The starting design is a 93-residue helical minibinder that lays its first and fourth helices against a GIY-YIG domain-containing protein from Bacillales.

Target: MVPSKKELVNHLEEKMTNQDIGKIYNISFQKVIQLTKKYELNQNQLRKVNKLIVYMHMFNGKVVYIGSGLWYRCRRYTNRRNIEHKQLMKDGKIEYKIIAEFEDEEAARSLEQKLIKKYKSKGEATFNKQLK

Starting binder: DFLDALRTEAEEIAFQVFDKNGIDDAKVDKFVAKLAKEQAKAKDMKQLRAKVEDVIKEKKPDFSKDEQKVVDLLLGEIENFFTVLEKLFKELQ

Here is the predicted structure of the unmutated complex.
């Protein structure tokens, strides 16, 4: 089963990767790329790949991590992540939320730091390092 | 446009292969920065494939011997990506 044009637009606007989209419909990520061409979609424009985002990782309704960066940073692993955090991501247990988009890196980092402070004061954002 | 989408996907493949296999973030970022610079020079899919594969081969010695196994995996994934993609688009023409 393949996504409709409308469905594919929604997934790209949510900044899903082509591999994640392919998993939903049980098709290859190359097929997803072919469909974006067939539907005359500009995936980089729809994902707003040049915008900076502030995003959250959630687990069981609680915020466990807050970050900022370009569109791809939200769903990527890094080797520097807490091992429990990496395991939750590998197990597909993290819910991803994009909070805001910015042209200005300083504005994105300011909101990121504000949110880290807010959620750490509630005993949340446990995977964020102190003072960042 | 379409070529930009392919550039983005090649970078995503590199990030995912390196991340799954525990390559240090600083090395990954450095590699992807070089990849982005070189693939921006490509004007079509054939040139893009050549640029991406050339960066992987050129940068392989910058990795440790154990990490070079991961670079080989990346090259295989990139070759498969382009081979499947080229077949799909030939069928459309």
């Amino acid at each position: 089963m393949v996504p409709s044009k409308k469905e594919l637009v929604n997934h790209l606007e949510e900044k899903m990767t082509n591999q994640d989209i392919g998993k939903i419909y049980n098709i290859s990520f190359q097929k997803v790329i072919q469909l974006t061409k067939k539907y005359e979609l500009n995936q980089n424009q729809l994902r707003k790949v040049n915008k900076l985002i502030v995003y959250m990782h959630m687990f069981n309704g609680k915020v466990v991590y807050i970050g900022s960066g370009l569109w791809y940073r939200c769903r990527r692993y890094t080797n520097r992540r807490n091992i429990e955090h990496k395991q939750l991501m590998k197990d597909g247990k993290i819910e991803y939320k994009i909070i805001a988009e910015f042209e200005d890196e300083e504005a994105a980092r300011s909101l990121e730091q504000k949110l880290i402070k807010k959620y750490k004061s509630k005993g949340e954002a446990t995977f964020n390092k102190q003072l960042k | 446009d379409f070529l930009d989408a392919l550039r983005t996907e090649a970078e995503e493949i590199a990030f995912q292969v390196f991340d799954k296999n525990g390559i240090d973030d600083a090395k990954v970022d450095k590699f992807v920065a070089k990849l982005a610079k070189e693939q921006a020079k490509a004007k079509d899919m054939k040139q893009l494939r050549a640029k991406v594969e050339d960066v992987i081969k050129e940068k392989k010695p910058d990795f440790s011997k154990d990490e070079q196994k991961v670079v080989d995996l990346l090259l295989g994934e990139i070759e498969n990506f382009f081979t499947v993609l080229e077949k799909l688009f030939k069928e459309l023409q």

Along helix 1, the binder's D4 and T8 hydrogen-bond to target N44, E9 to target N18 and Q16 to target Q19, while F15 rests on target Y72 and R76. Helix 4 sets F81, V84, L85, L88 and F89 against the target helix that includes F29 through K37.

All structures and outcomes here are model-based predictions, untested by experiment. Each trial alters the template, the best design up to that point, and is judged against it.

Should the binder carry D1→E + D4→Y, its affinity is predicted to fall. Position 1 only grazes target N42 with either acid. Tyrosine at position 4 leans on target N44, but the backbone hydrogen bond there disappears, as does binder F15's contact with target Y72. These losses may outweigh the new packing.

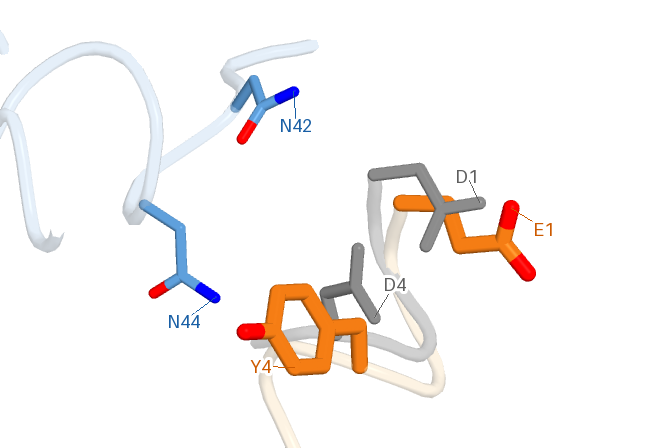
D1→E + D4→Y beside target N42 and N44, with old side chains gray, new ones orange and target residues blue. Throughout, dashed lines are the polar contacts of just the one model drawn; a bond that most other predictions lack is treated as absent in the text.

Upon D25→I + L85→S, the complex is expected to form far less readily. In the template, D25 on helix 2 meets target R80, and L85 covers target Q30 and I33. The variant cannot be placed reliably; losing an acid beside arginine and losing nonpolar cover are both plausible costs.

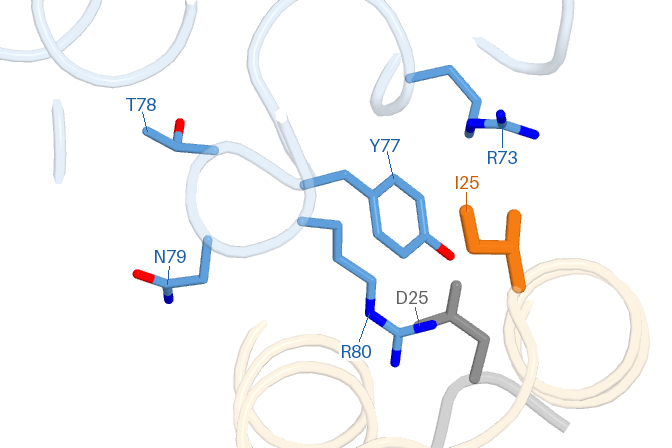
D25→I near target Y77, T78, N79 and R80.

The A5→D mutant looks like an improvement in the model and becomes the template. Alanine on helix 1 simply rests against target Q43. Aspartate keeps that contact and adds hydrogen bonds to the backbone of target Q43 and N44. A short carboxylate is well suited to backbone NH groups, which may contribute to the gain.

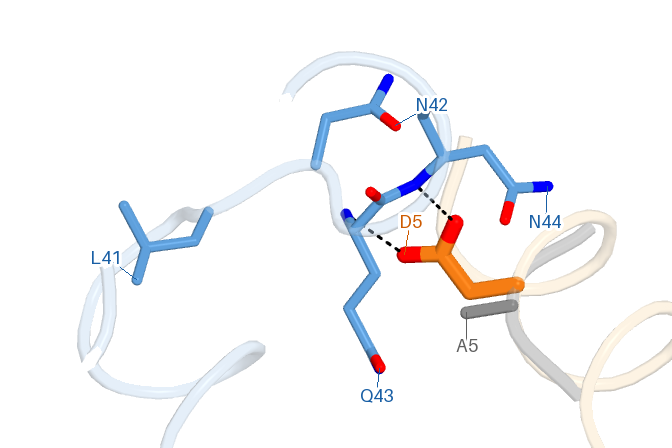
A5→D beside target L41, N42, Q43 and N44.

With D5→T + F15→M, predicted affinity holds steady, and the template stays. Threonine retains the packing on target Q43 without the backbone bonds, while methionine takes over phenylalanine's contacts with target Y72 and R76. Either those bonds are dispensable when threonine is present, or methionine compensates.

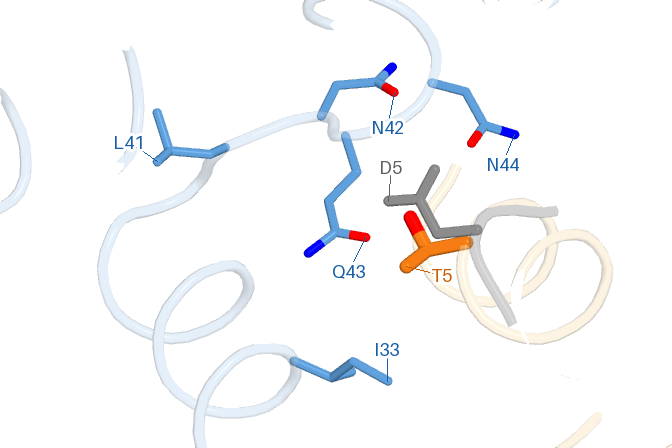
D5→T near target I33, Q43 and N44.

Upon Q16→S + F81→S, modelled binding weakens sharply. The binder's Q16 normally hydrogen-bonds to target Q19, and F81 lies across target F29, Q30 and I33. No dependable arrangement emerges for the variant. Serine is probably too short for either role, though the two effects cannot be separated.

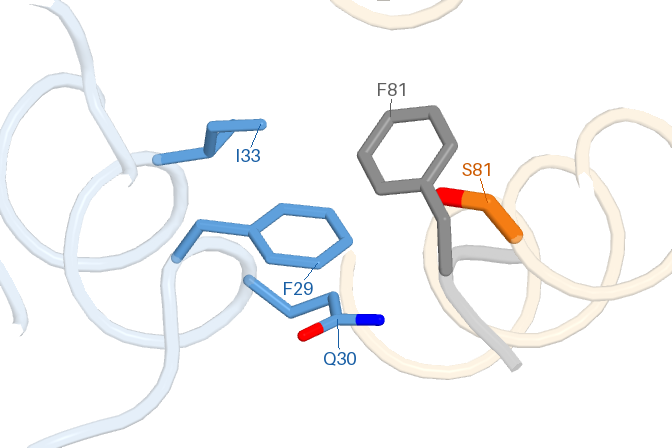
F81→S facing target F29, Q30 and I33.

The V84→Q mutant looks like a wash in the prediction and is set aside. Both side chains reach from helix 4 to target Q30, suggesting that this position tolerates a polar group. Binder I23 gains a backbone hydrogen bond to target N79, and binder D29 a salt bridge to target R76, without net benefit.

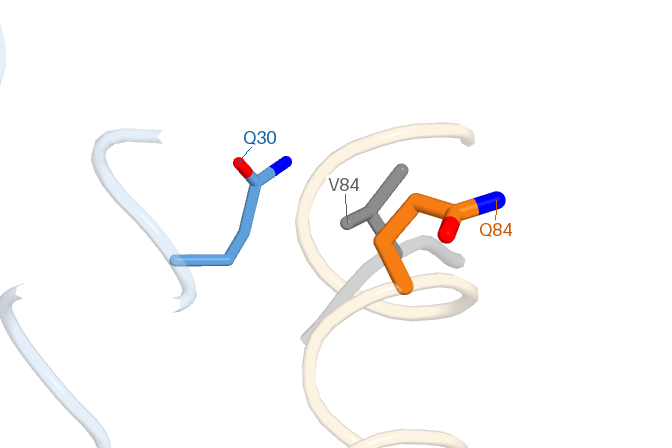
V84→Q next to target Q30.

Should the binder carry D5→T + E9→Q, its affinity is expected to stay level, so the template stands. Threonine again gives up the backbone bonds, here resting on target I33 and Q43. Glutamine, neutral but as long as glutamate, preserves the hydrogen bond to target N18 and the packing on target F29 and I33. Position 9 apparently needs no charge.

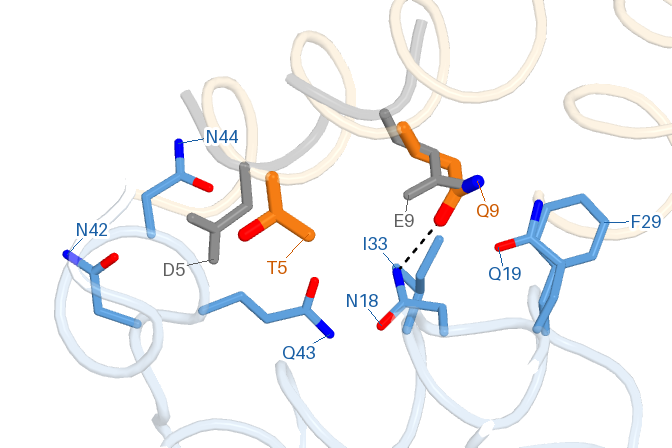
D5→T + E9→Q among target N18, F29, I33, Q43 and N44.

Upon E9→D + I13→K, the complex is predicted to form less readily. The shorter aspartate hydrogen-bonds to target N18 and Q43 but leaves target F29. Lysine, one turn along helix 1, still touches that ring, as isoleucine does, while bringing a charge close to it. Poorer nonpolar cover of target F29 is a reasonable explanation.

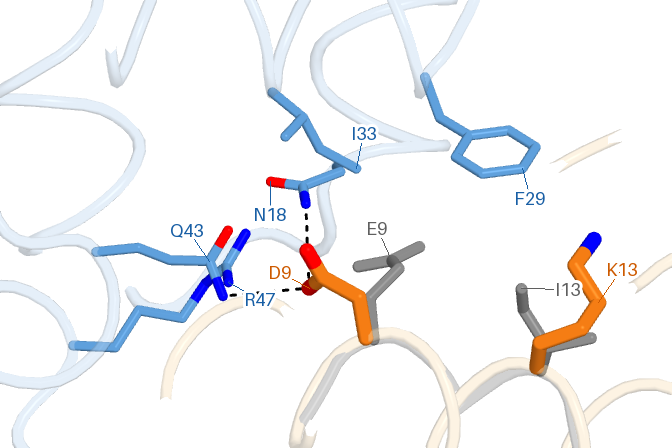
E9→D + I13→K near target N18, F29, I33 and Q43.

The D19→I mutant looks like a step backward in the model. In the template, this helix 1 aspartate forms a salt bridge with target R76 and lies against target Y77 and T78. Isoleucine keeps the packing and gains a backbone hydrogen bond to target N79, but the ion pair is gone and binder F15 leaves target Y72. The charge seems worth more than the added hydrophobic surface.

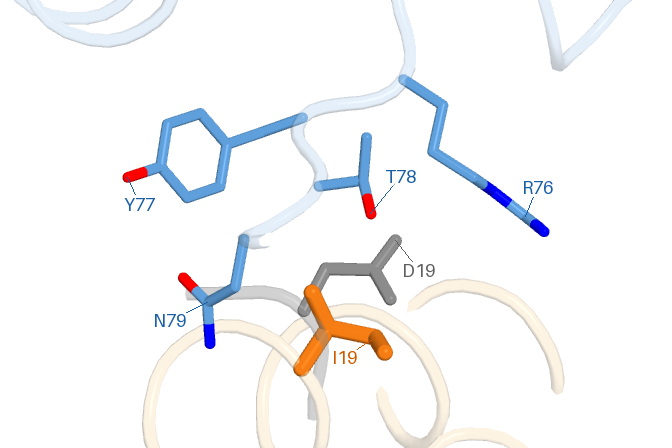
D19→I beside target R76, Y77, T78 and N79.

With N80→L, computed affinity hardly moves, and the substitution is not kept. Asparagine and leucine alike only brush target Q30 from helix 4, so their differing chemistry probably has little to act on.

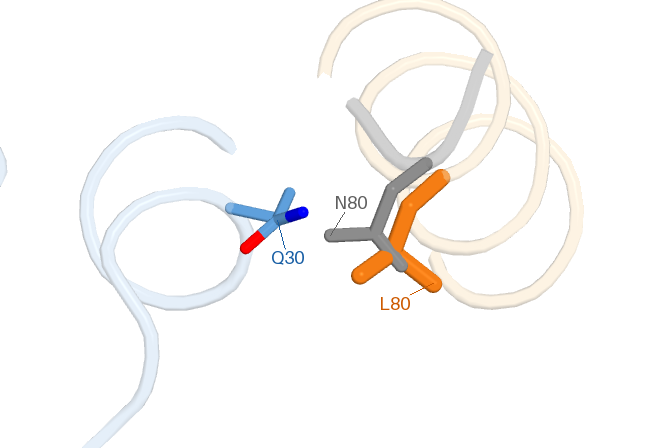
N80→L near target Q30.

Upon F2→Y + E9→V, the modelled complex is less favorable. The binder's F2 rests on target I33 and K37, whereas tyrosine only skims the lysine. Valine at position 9 keeps target I33 but loses target N18 and F29, as might be expected of a short side chain unable to hydrogen-bond. Either substitution could be responsible.

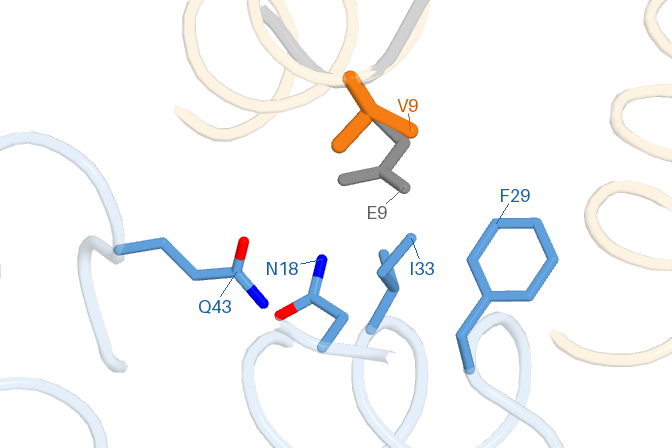
E9→V among target N18, F29, I33 and Q43.

The D4→R + F81→H mutant looks like a large step backward in predicted binding. Arginine forfeits aspartate's hydrogen bonds to target N44 and scarcely reaches it. Histidine, smaller and more polar than phenylalanine, holds target F29 but releases target Q30 and I33. Binder T8 also leaves target W71, so both helices lose contacts.

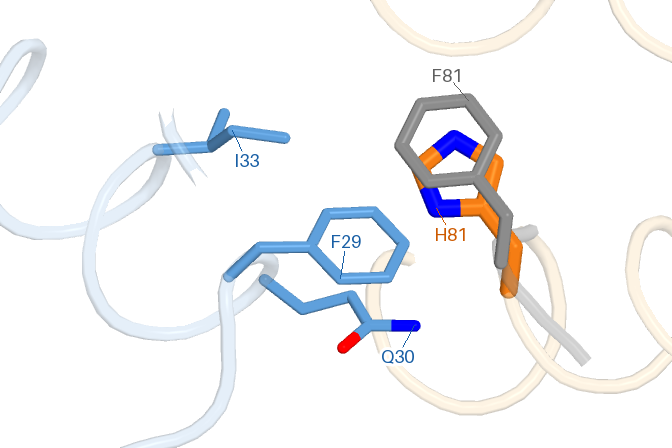
F81→H facing target F29, Q30 and I33.

Should the binder carry D5→Y, its affinity is predicted to fall steeply. The aspartate that bonds to the backbone of target Q43 and N44 is gone, and the variant has no trustworthy placement. Since alanine and threonine are accommodated without those bonds, the bulk of the ring is the likelier problem.

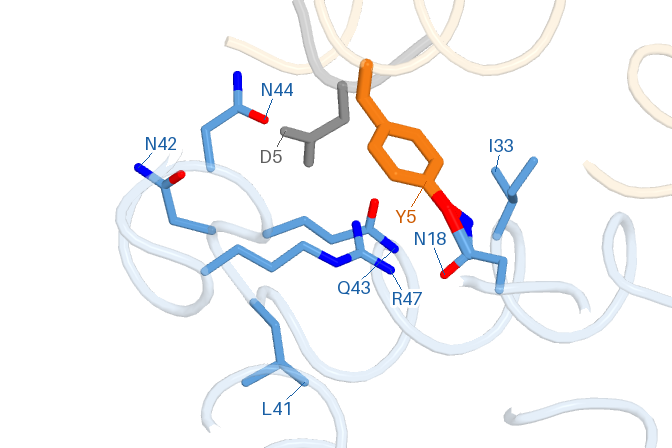
D5→Y near target I33, L41, Q43, N44 and R47.

Upon L88→N, the complex is expected to form far less readily. The template's leucine lies on target Q30 and K31, with a backbone hydrogen bond to target Q34. The variant's geometry is uncertain, but the result suggests that these polar target residues offer their aliphatic stems as a packing surface, which a small amide serves poorly.

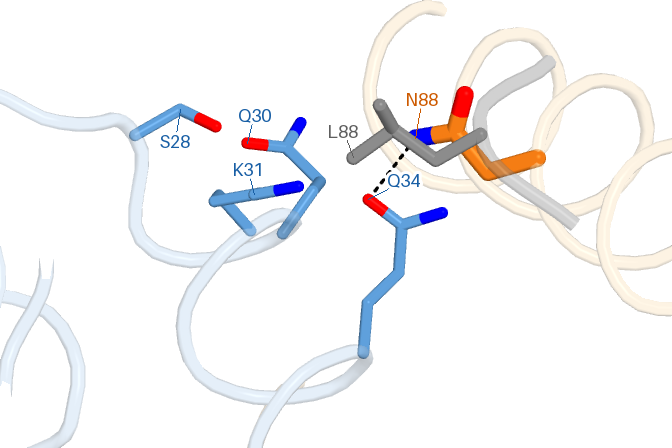
L88→N beside target S28, Q30, K31 and Q34.

The D4→H + L85→T mutant looks far worse in the model. It replaces both a hydrogen-bonding partner of target N44 and the leucine over target Q30 and I33, and its own contacts cannot be assigned. Both trials with a small polar residue at binder position 85 fare very badly, which implicates that site, although neither isolates it.

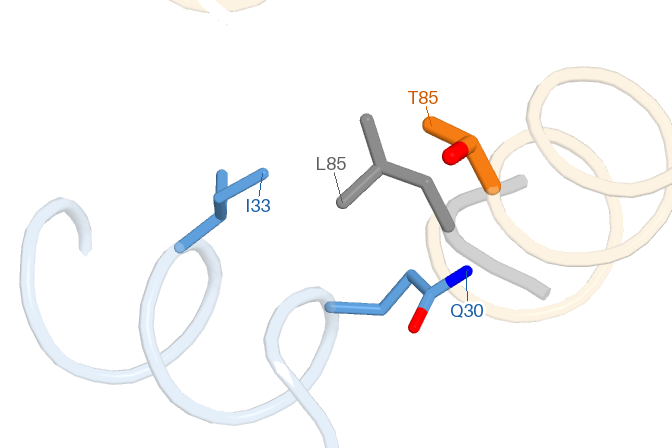
L85→T against target Q30 and I33.

With I23→V, predicted affinity holds steady, and isoleucine stays. This loop position only grazes target N79 in either form, so one methyl group probably matters little. Elsewhere, binder D29 pairs with target R76 while binder L92 leaves target Q34.

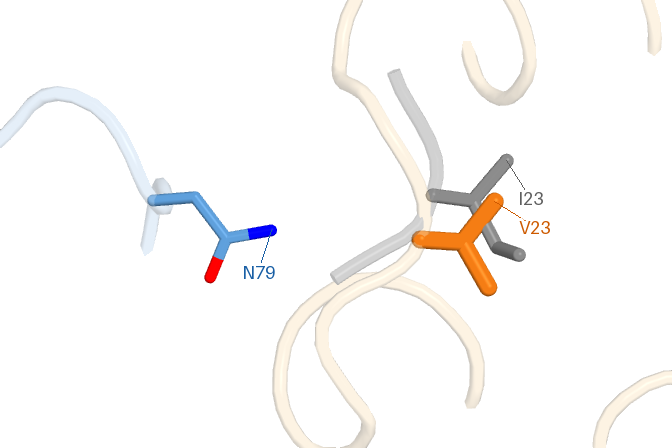
I23→V near target N79.

Upon E9→Q + F89→L, the complex is predicted to form more readily, and both substitutions enter the template. Glutamine retains the bond to target N18 and the packing on target F29 and I33. Leucine keeps target K37 but gives up target Q34. Along helix 4, L92 now settles on target K37 and K38, and N80 gains a backbone hydrogen bond to target Q30, which F81 releases. The smaller side chain may let the helix seat better, but neither substitution is tested alone.

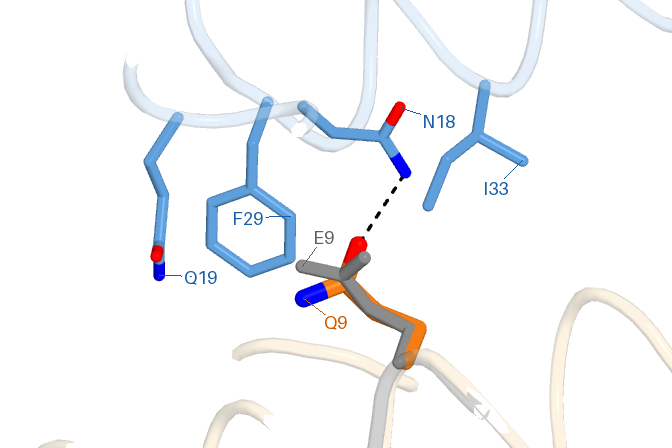
E9→Q among target N18, Q19, F29 and I33.

The F81→L + E91→Y mutant looks like a severe setback in the prediction. In the template, F81 rests on target F29, while E91 hardly meets target Q34. The variant cannot be positioned with confidence. Loss of the aromatic contact would agree with the other trials at position 81, though the new tyrosine may also interfere.

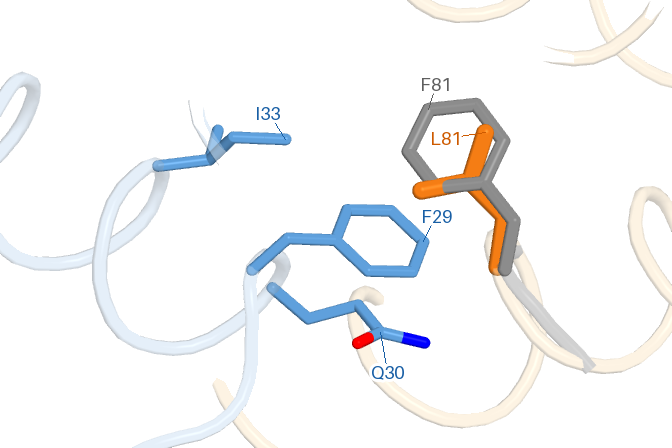
F81→L, with the variant laid onto the template's pose, beside target F29, Q30 and I33.

The best design of the series carries A5→D + E9→Q + F89→L and is predicted to bind far better than the start.

Its sequence: DFLDDLRTQAEEIAFQVFDKNGIDDAKVDKFVAKLAKEQAKAKDMKQLRAKVEDVIKEKKPDFSKDEQKVVDLLLGEIENFFTVLEKLLKELQ

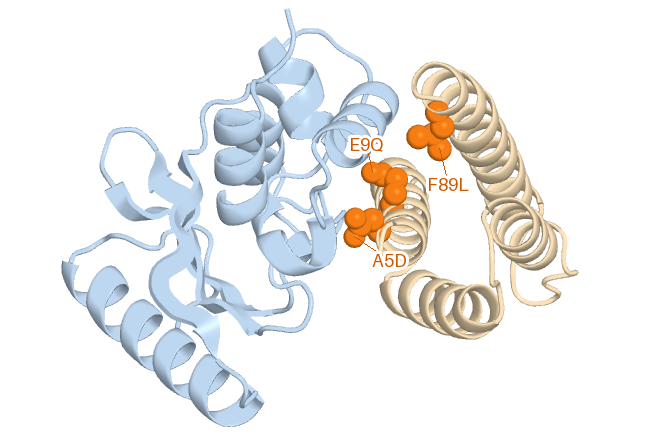
The whole final complex, with the target pale blue, the binder pale orange and the side chains from A5→D, E9→Q and F89→L as orange spheres.

For this target, the predictions favor a largely polar helix 1 beside a nonpolar face on helix 4. On helix 1, that means aspartates at positions 4 and 5 for target Q43 and N44, and an acid at 19 for target R76. Position 9 does best with glutamine or glutamate, long enough to bond to target N18 while lying over target F29 and I33. On helix 4, the models prefer phenylalanine at 81 against target F29 and leucines at 85 and 88 along target Q30 through Q34, with leucine at 89 favored in combination with Q9. Binder positions 23, 80 and 84 tolerate the substitutions tried. The changes to avoid are a bulky ring at 5, a shortened side chain at 9, loss of the acid at 19, and small or polar replacements at 81, 85 and 88.